# A nanobody against a fungal ABM domain-containing protein

The starting design is a nanobody (VHH) that lies across a largely helical patch of an ABM domain-containing protein from Sordariomycetes.

Target sequence: MSASKPELAFQVTIHLAPEDVDKFLEISRPAFERIKSEPGLTFFELYRSPEDPGALSWSEKWTESIEYILQEHVNKDYMKEYLAATEPMFTKPREVKFLNPIGPPFYYQKA

Starting nanobody: DVQLQESGGGLVQAGGSLRLSCAASGSISDFFLVGWWRQAPGKEREFVARITRRGSTRLADSVKGRFTISIDSAENTLALQMNRLKPEDTAVYYCFALGSRLYWGQGTQVTVSS

Structure prediction before any mutation:
């Protein structure tokens, strides 16, 4: 049987000056590389907004609880560095939605 | 390589003012942005204010109208003017600079008494 199922998804949107998007990607890259080694992370993807060139969004899926994210994950050293470096770049507060996957049949990924 | 040193912290009565300064070992105007974070005992770090190389400022909602951030190019320092201080402003204040990476000062204590 599979070791675990995703229990948590969340979506983040951040707001930057359009000319700062490249700097954000530069500064945040080490954190996005490091997070791939977290055993609880099962998915992430970053997106650009076609209508707002300074808005970036991403989705994450985890086999961990929201309590784990808020109490342990964000307090890891690399996460603290990431948050402290990037929050000052935002033109307004980040938006975060915590979500639970509904599951089949409302999940599909084509091979 | 980049060293940041805060000064100007201390004890002040509620309603009073303090001015924090941050000196940098390199040119402070060369950073992408510079600013202040603070951390009260037992609480998470809280963003306070930042100013970009282009002069754009942002302050946290909790300090808007009371705090002002500025760069003194002649002195090569970042300043945080804190007016109408409240006990809730009690914290260690950290200067930071964002360049190729994030640099931190050692922190200066601000204590606001009733």
């Amino acid at each position: 049987m599979s070791a675990s199922k995703p229990e948590l998804a969340f979506q983040v949107t951040i707001h930057l000056a359009p000319e700062d998007v490249d700097k954000f990607l530069e500064i945040s890259r080490p954190a996005f590389e490091r997070i791939k080694s977290e055993p609880g992370l099962t998915f992430f993807e970053l997106y650009r907004s076609p209508e707002d060139p300074g808005a970036l969004s991403w989705s994450e899926k985890w086999t961990e609880s929201i309590e784990y994210i808020l109490q342990e994950h964000v307090n890891k050293d690399y996460m603290k560095e990431y948050l402290a470096a990037t929050e000052p770049m935002f033109t307004k507060p980040r938006e975060v939605k915590f979500l639970n996957p509904i599951g089949p049949p409302f999940y599909y990924q084509k091979a | 390589d980049v060293q940041l040193q805060e000064s100007g912290g201390g004890l002040v009565q509620a309603g009073g003012s303090l001015r924090l300064s941050c000196a940098a070992s390199g040119s402070i105007s060369d950073f992408f942005l510079v600013g202040w974070w603070r951390q009260a005992p037992g609480k998470e770090r809280e963003f306070v204010a930042r100013i970009t190389r282009r002069g754009s400022t942002r302050l946290a909602d909790s300090v808007k109208g009371r705090f002002t951030i500025s760069i003194d190019s002649a002195e090569n320092t970042l300043a945080l003017q804190m007016n109408r201080l409240k006990p809730e402003d009690t914290a260690v204040y950290y200067c930071f600079a964002l360049g190729s990476r994030l640099y931190w000062g050692q922190g200066t204590q601000v204590t606001v008494s009733s």

Numbering runs sequentially along each chain and follows no antibody scheme. All structures and effects here are computed predictions, and none has been checked by experiment.

The binder's Leu33, Trp37, Phe47, Arg50 and Phe96 gather around the target's Pro88, while its Phe32, Leu33 and Leu98 touch the target's Met89. Binder Leu102 and Trp104 lie against target Ala84. Among the polar contacts, binder Arg50 and Arg58 hydrogen-bond to the target's backbone, and binder Arg54 forms a salt bridge with target Glu19.

Every replacement is in the binder. Each variant is compared with the baseline, the best design up to that point.

## 1. What does F96W do in CDR3?

Result: F96W is a predicted loss. Phe96 rests against the target's Pro88, a favorable pairing of an aromatic face with a proline ring. With tryptophan, the binder has no reliable modelled position, perhaps because the larger ring system does not fit.

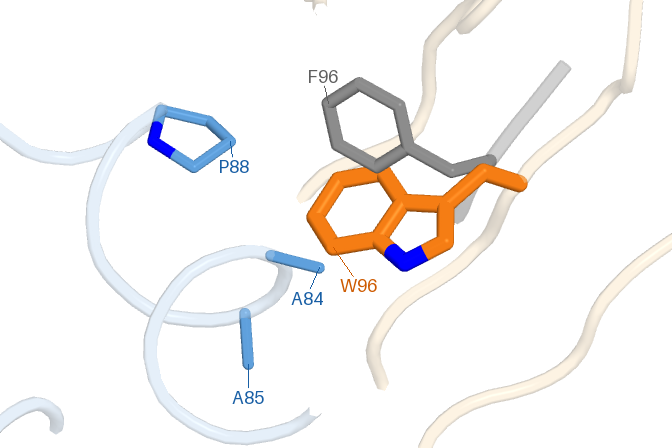
F96W near target Ala84, Ala85 and Pro88, with the old side chain gray, the new one orange and target residues blue. These views use one predicted model apiece and draw its polar contacts as dashes; the discussion ignores those that don't recur across predictions.

## 2. What about a smaller side chain there, F96V?

Result: This variant is expected to be a weaker binder, and its placement is uncertain. Valine is hydrophobic but short, and probably cannot cover the target's Pro88 as Phe96 does.

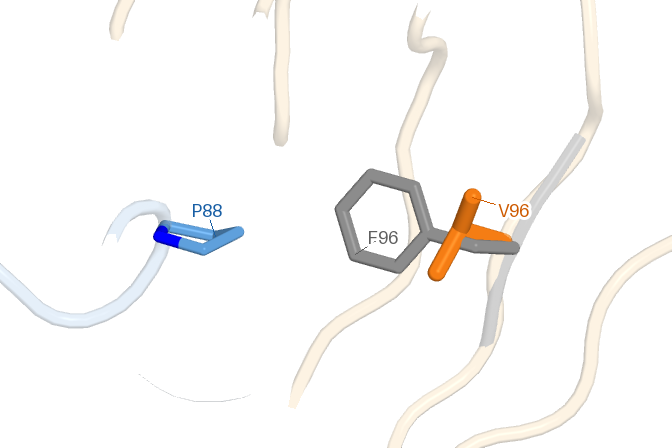
F96V, laid onto the earlier design's pose, beside target Pro88.

## 3. How does L102W fare in CDR3?

Result: L102W is predicted to be harmful. Leu102 lies against the target's helix at Glu81, Ala84 and Ala85. The tryptophan variant yields no dependable complex, which suggests that this surface poorly accommodates a bulky ring.

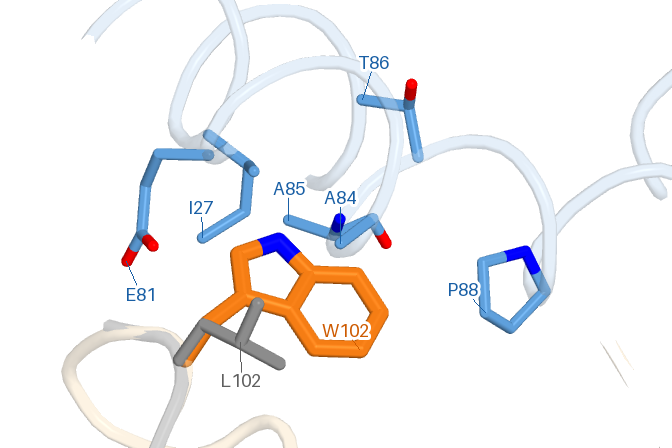
L102W, laid onto the earlier design's pose, near target Glu81, Ala84 and Ala85.

## 4. What follows from R54Y in CDR2?

Result: The replacement brings a predicted loss. Arg54 pairs its positive charge with the target's Glu19, which neutral tyrosine cannot do. The variant has no well-defined pose, so the missing salt bridge is only a likely cause.

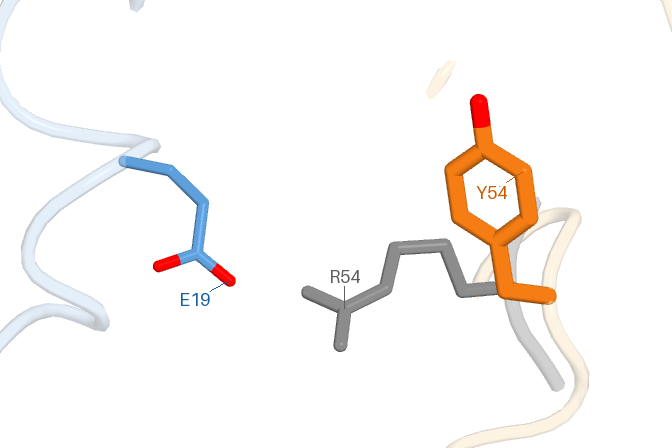
R54Y, laid onto the earlier design's pose, beside target Glu19.

## 5. What does S100D do in CDR3?

Result: S100D is a predicted gain and joins the baseline. Serine and aspartate both only graze the target's Lys23, Glu26 and Ile27. The new negative charge may suit Lys23, but acidic Glu26 is also close, and the contacts do not explain the gain.

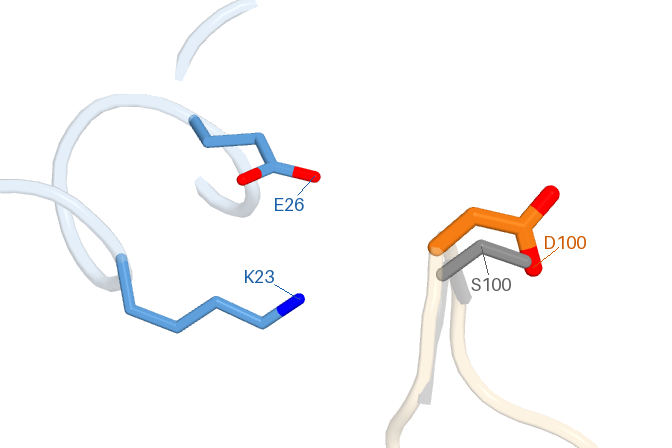
S100D near target Lys23 and Glu26.

## 6. How does L102I compare?

Result: L102I is predicted to be helpful and is carried forward with S100D. Isoleucine touches the same target residues as leucine: Glu81, Ala84 and Ala85. Nearby, binder Leu98 now reaches target Ala85, and binder Arg101 forms a salt bridge with target Glu81. Branching closer to the backbone may seat the loop better without adding bulk.

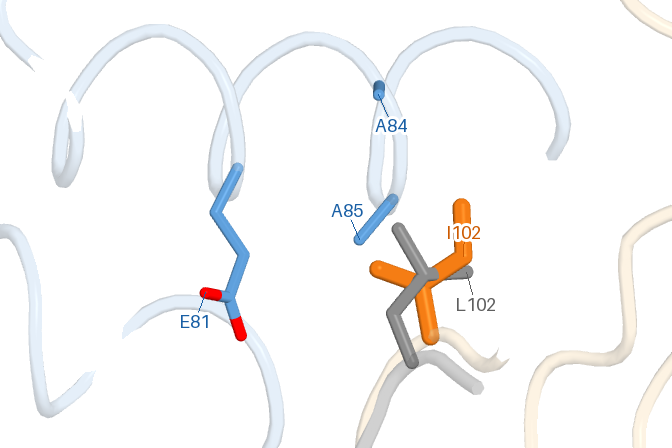
L102I against target Glu81, Ala84 and Ala85.

## 7. What happens when R58I and F96W come together?

Result: The pair gives a large predicted loss, with no trustworthy pose. In the baseline, CDR2's Arg58 touches the target's Phe90 and hydrogen-bonds to the backbone of Glu87 and Phe90. An isoleucine side chain cannot make those bonds. F96W, at the target's Pro88, is already unfavorable alone, so the effect of R58I cannot be separated out.

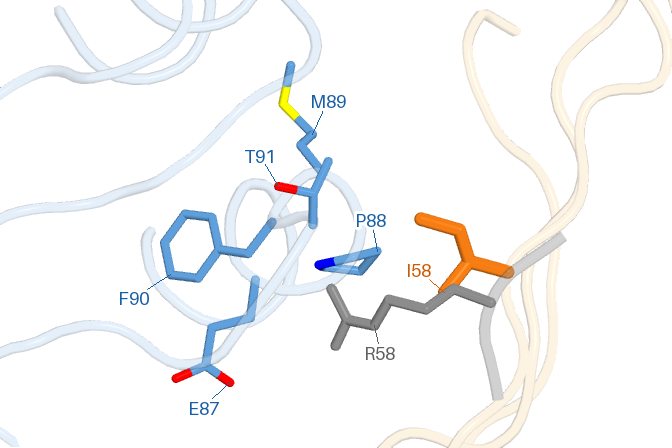
R58I near target Glu87, Pro88 and Phe90.

## 8. What about R58K, which keeps the charge?

Result: R58K is expected to be a weaker binder. Lysine retains the hydrogen bonds to the backbone of target Glu87 and Phe90, but no longer rests against Phe90. Arginine's broad, flat tip probably supplies a fit that charge alone does not.

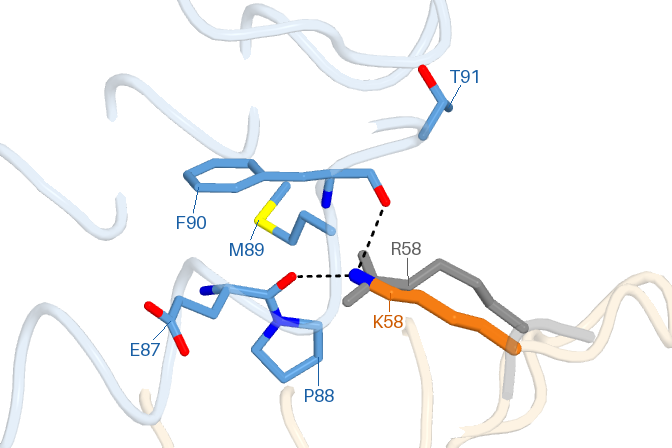
R58K near target Glu87, Pro88 and Phe90.

## 9. How do L98M and I102H fare together?

Result: They are predicted to be very harmful. In CDR3, Leu98 touches the target's Ile27, Ala85 and Met89, while Ile102 covers its Glu81, Ala84 and Ala85. The variant cannot be placed reliably. Flexible methionine and polar histidine may suit these mostly nonpolar surfaces less well, but either or both could be responsible.

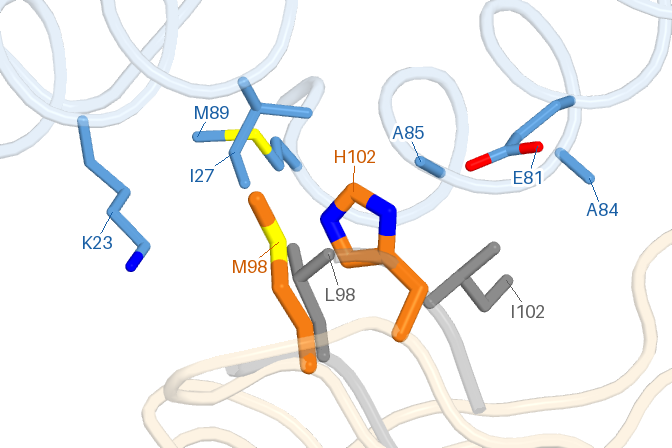
L98M and I102H, laid onto the earlier design's pose, near target Ile27, Glu81, Ala84, Ala85 and Met89.

## 10. What comes of pairing R58K with F96Y?

Result: A large predicted loss follows, and the binder's position is unresolved. Lysine alters the contact with the target's Glu87 and Phe90, and tyrosine adds a hydroxyl to the ring facing its Pro88. R58K alone costs less and keeps a defined pose, which suggests that F96Y adds to the damage.

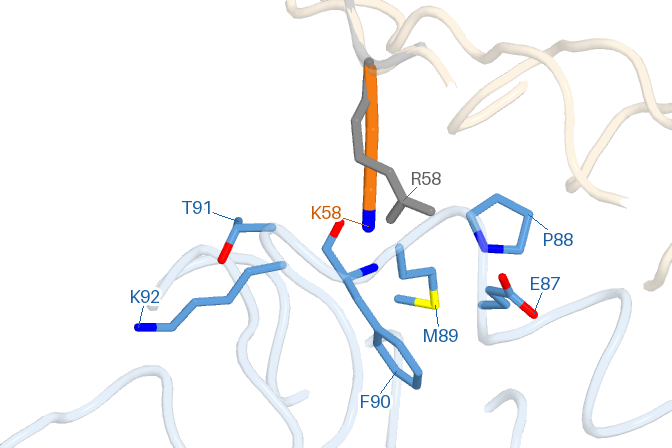
R58K, laid onto the earlier design's pose, near target Glu87, Pro88 and Phe90.

## 11. What does R58Y do?

Result: This variant is expected to be a much weaker binder, and no convincing complex emerges. Tyrosine has a flat face but lacks Arg58's charge and flexible reach, so it probably cannot reproduce the bonds to the backbone of target Glu87 and Phe90.

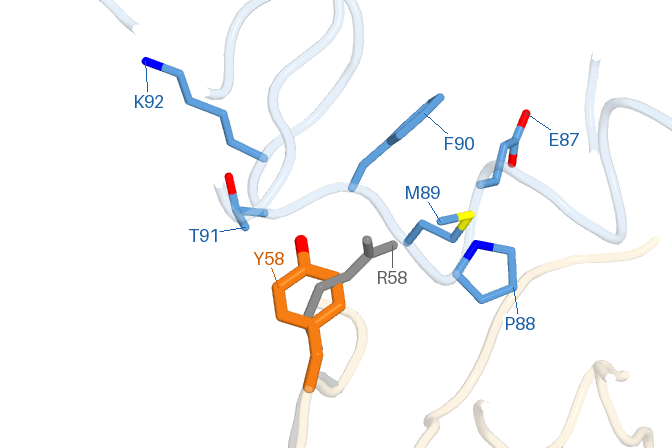
R58Y near target Glu87, Pro88 and Phe90.

## 12. What happens with L33I and G99D?

Result: Together they give a predicted gain, and both enter the baseline. In CDR1, Ile33 keeps leucine's contacts with the target's Pro88 and Met89. In CDR3, Asp99 keeps glycine's backbone hydrogen bond to target Lys23 and adds a salt bridge with it.

Elsewhere, binder Phe47 now touches target Glu87, binder Arg58 forms a salt bridge with Glu87, and binder Arg50 bonds to the backbone of target Phe90. The charge pair at Lys23 is a plausible contributor, but neither replacement is tested alone.

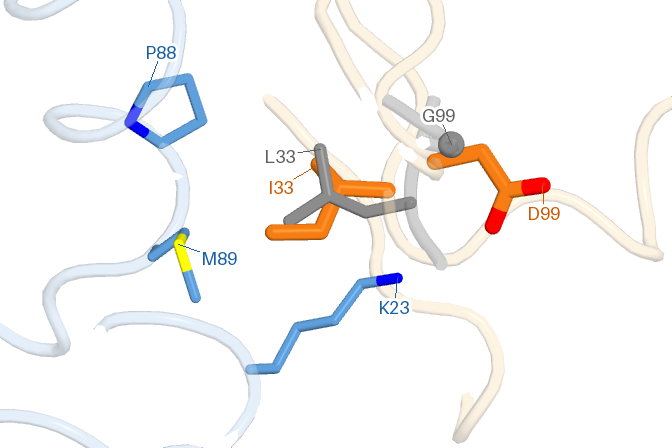
L33I and G99D near target Lys23, Pro88 and Met89.

## 13. What does the charge reversal R54D do?

Result: R54D is predicted to be strongly harmful. In this baseline, Arg54 lies against the target's Glu19 and forms salt bridges with Glu19 and Asp20. Aspartate makes no lasting contact and is probably repelled by those acids. Binder Arg50 also loses its bond to the backbone of target Phe90.

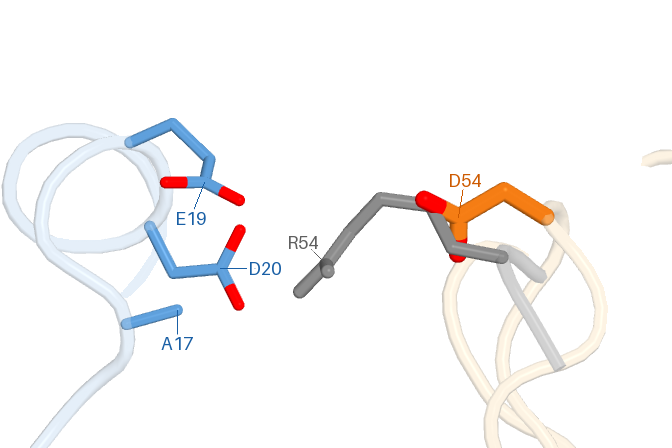
R54D near target Ala17, Glu19 and Asp20.

## 14. How do F32G and R50Y fare together?

Result: The combination is a large predicted loss, without a credible pose. Glycine removes the CDR1 ring that touches the target's Asp20, Lys23 and Met89. Tyrosine displaces the CDR2 arginine that bonds to the backbone of target Pro88 and Phe90. Either change could account for the outcome.

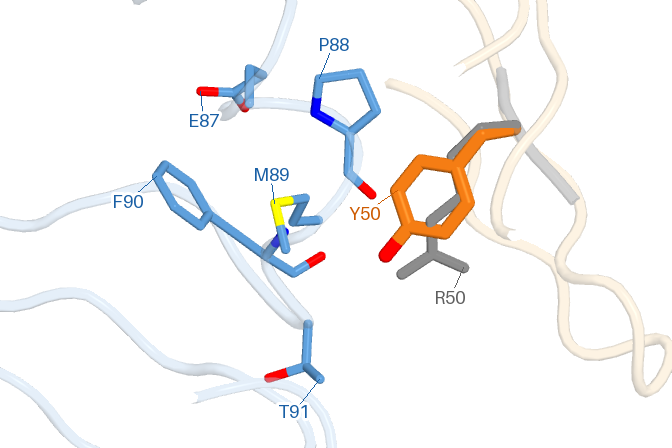
R50Y, laid onto the earlier design's pose, near target Pro88, Met89 and Phe90.

## 15. What follows from D99M?

Result: A much weaker binder is expected. Methionine keeps the backbone hydrogen bond to the target's Lys23 but gives up the salt bridge. Binder Phe47 and Arg58 also lose their recently gained contacts with target Glu87, as does binder Arg50 with target Phe90. The acid at position 99 thus appears to help position the wider interface.

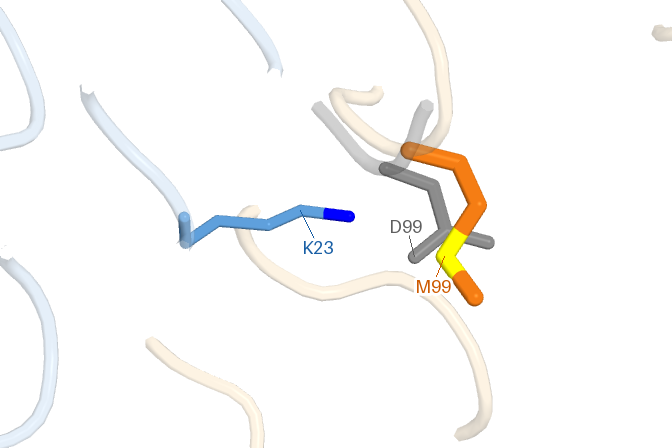
D99M beside target Lys23.

## 16. What does R54Y do in the present baseline?

Result: It is again a predicted loss. Tyrosine holds no stable contact where Arg54 pairs with the target's Glu19 and Asp20, and binder Arg50's bond to target Phe90 disappears. The cost is smaller than with aspartate, consistent with removing an attraction without adding repulsion.

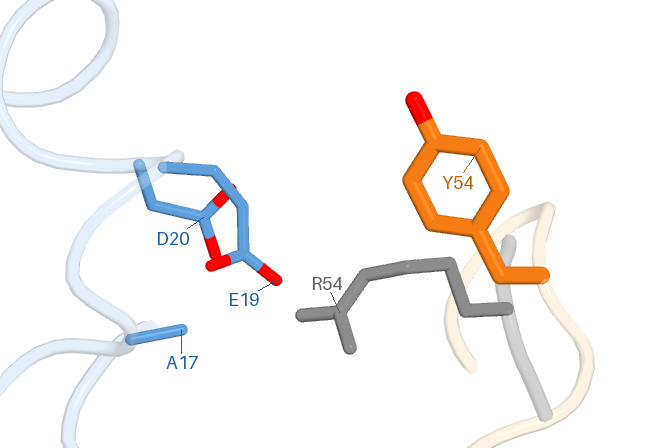
R54Y near target Ala17, Glu19 and Asp20.

## 17. How does I33Q compare?

Result: I33Q is predicted to be harmful. Ile33 sits against the target's Pro88 and Met89, whereas glutamine only brushes them and Ala85. The same contacts of binder Phe47, Arg50 and Arg58 vanish as with D99M. A polar amide is probably a poor match for this nonpolar spot.

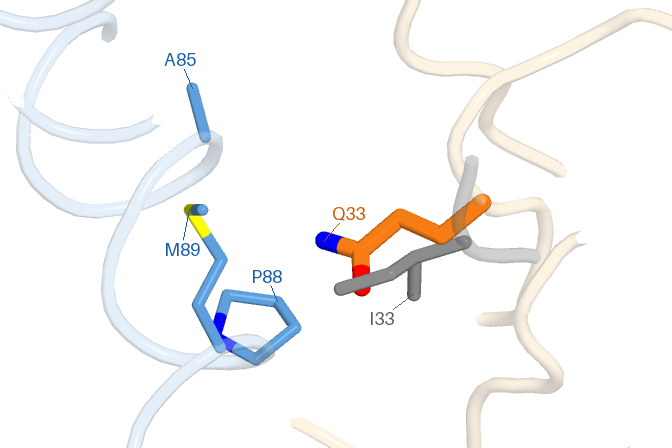
I33Q near target Ala85, Pro88 and Met89.

## 18. What does F96Y do by itself?

Result: F96Y brings a large predicted loss and leaves the pose in doubt. Tyrosine adds only a hydroxyl to the ring resting on the target's Pro88, but that group may lack room or a bonding partner. Together with the tryptophan and valine variants, this suggests a site closely matched to phenylalanine.

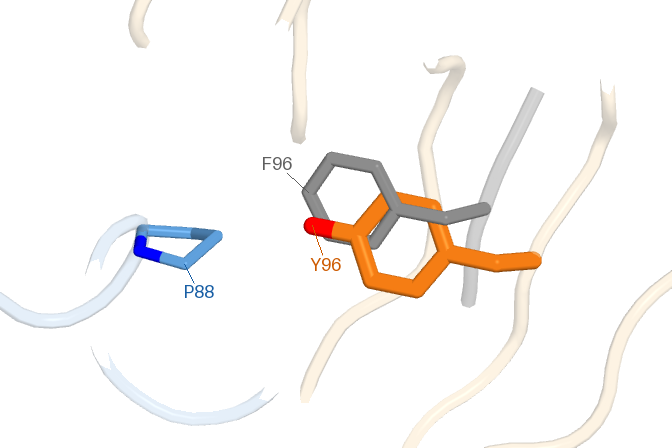
F96Y beside target Pro88.

## The resulting design

The best design is that of variant 12, carrying L33I, G99D, S100D and L102I. It is expected to be a much stronger binder than the starting design, and its interface is predicted with confidence.

Final sequence: DVQLQESGGGLVQAGGSLRLSCAASGSISDFFIVGWWRQAPGKEREFVARITRRGSTRLADSVKGRFTISIDSAENTLALQMNRLKPEDTAVYYCFALDDRIYWGQGTQVTVSS

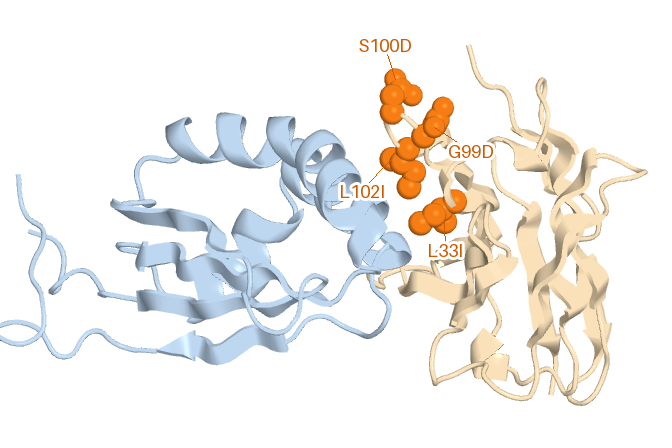
The whole final complex, with the target pale blue, the binder pale orange and side chains that differ from the start as orange spheres.

## What this target wants from a binder

The predictions favor closely fitting hydrophobic side chains over the target's Ala84, Ala85, Pro88 and Met89: phenylalanine at binder position 96, isoleucine at 102, and leucine or isoleucine at 33. Binder Phe32, Leu98 and Arg50 also carry the modelled interface, though they are changed only in pairs, and framework Trp37, Phe47 and Trp104 make contacts that no variant tests.

Around this center, the predictions favor complementary charges. Binder Arg54 meets target Glu19 and Asp20, binder Asp99 meets target Lys23, and binder Arg101 meets target Glu81. Position 58 does best with arginine, which engages both the side chain of target Glu87 and the nearby backbone. Aspartate at 100 is also favored, for unclear reasons.

The changes predicted to weaken binding, and so to avoid, are tryptophan, tyrosine or valine at 96, a bulky ring at 102, polar glutamine at 33, loss of the charge at 54 or 99, and even lysine in place of Arg58.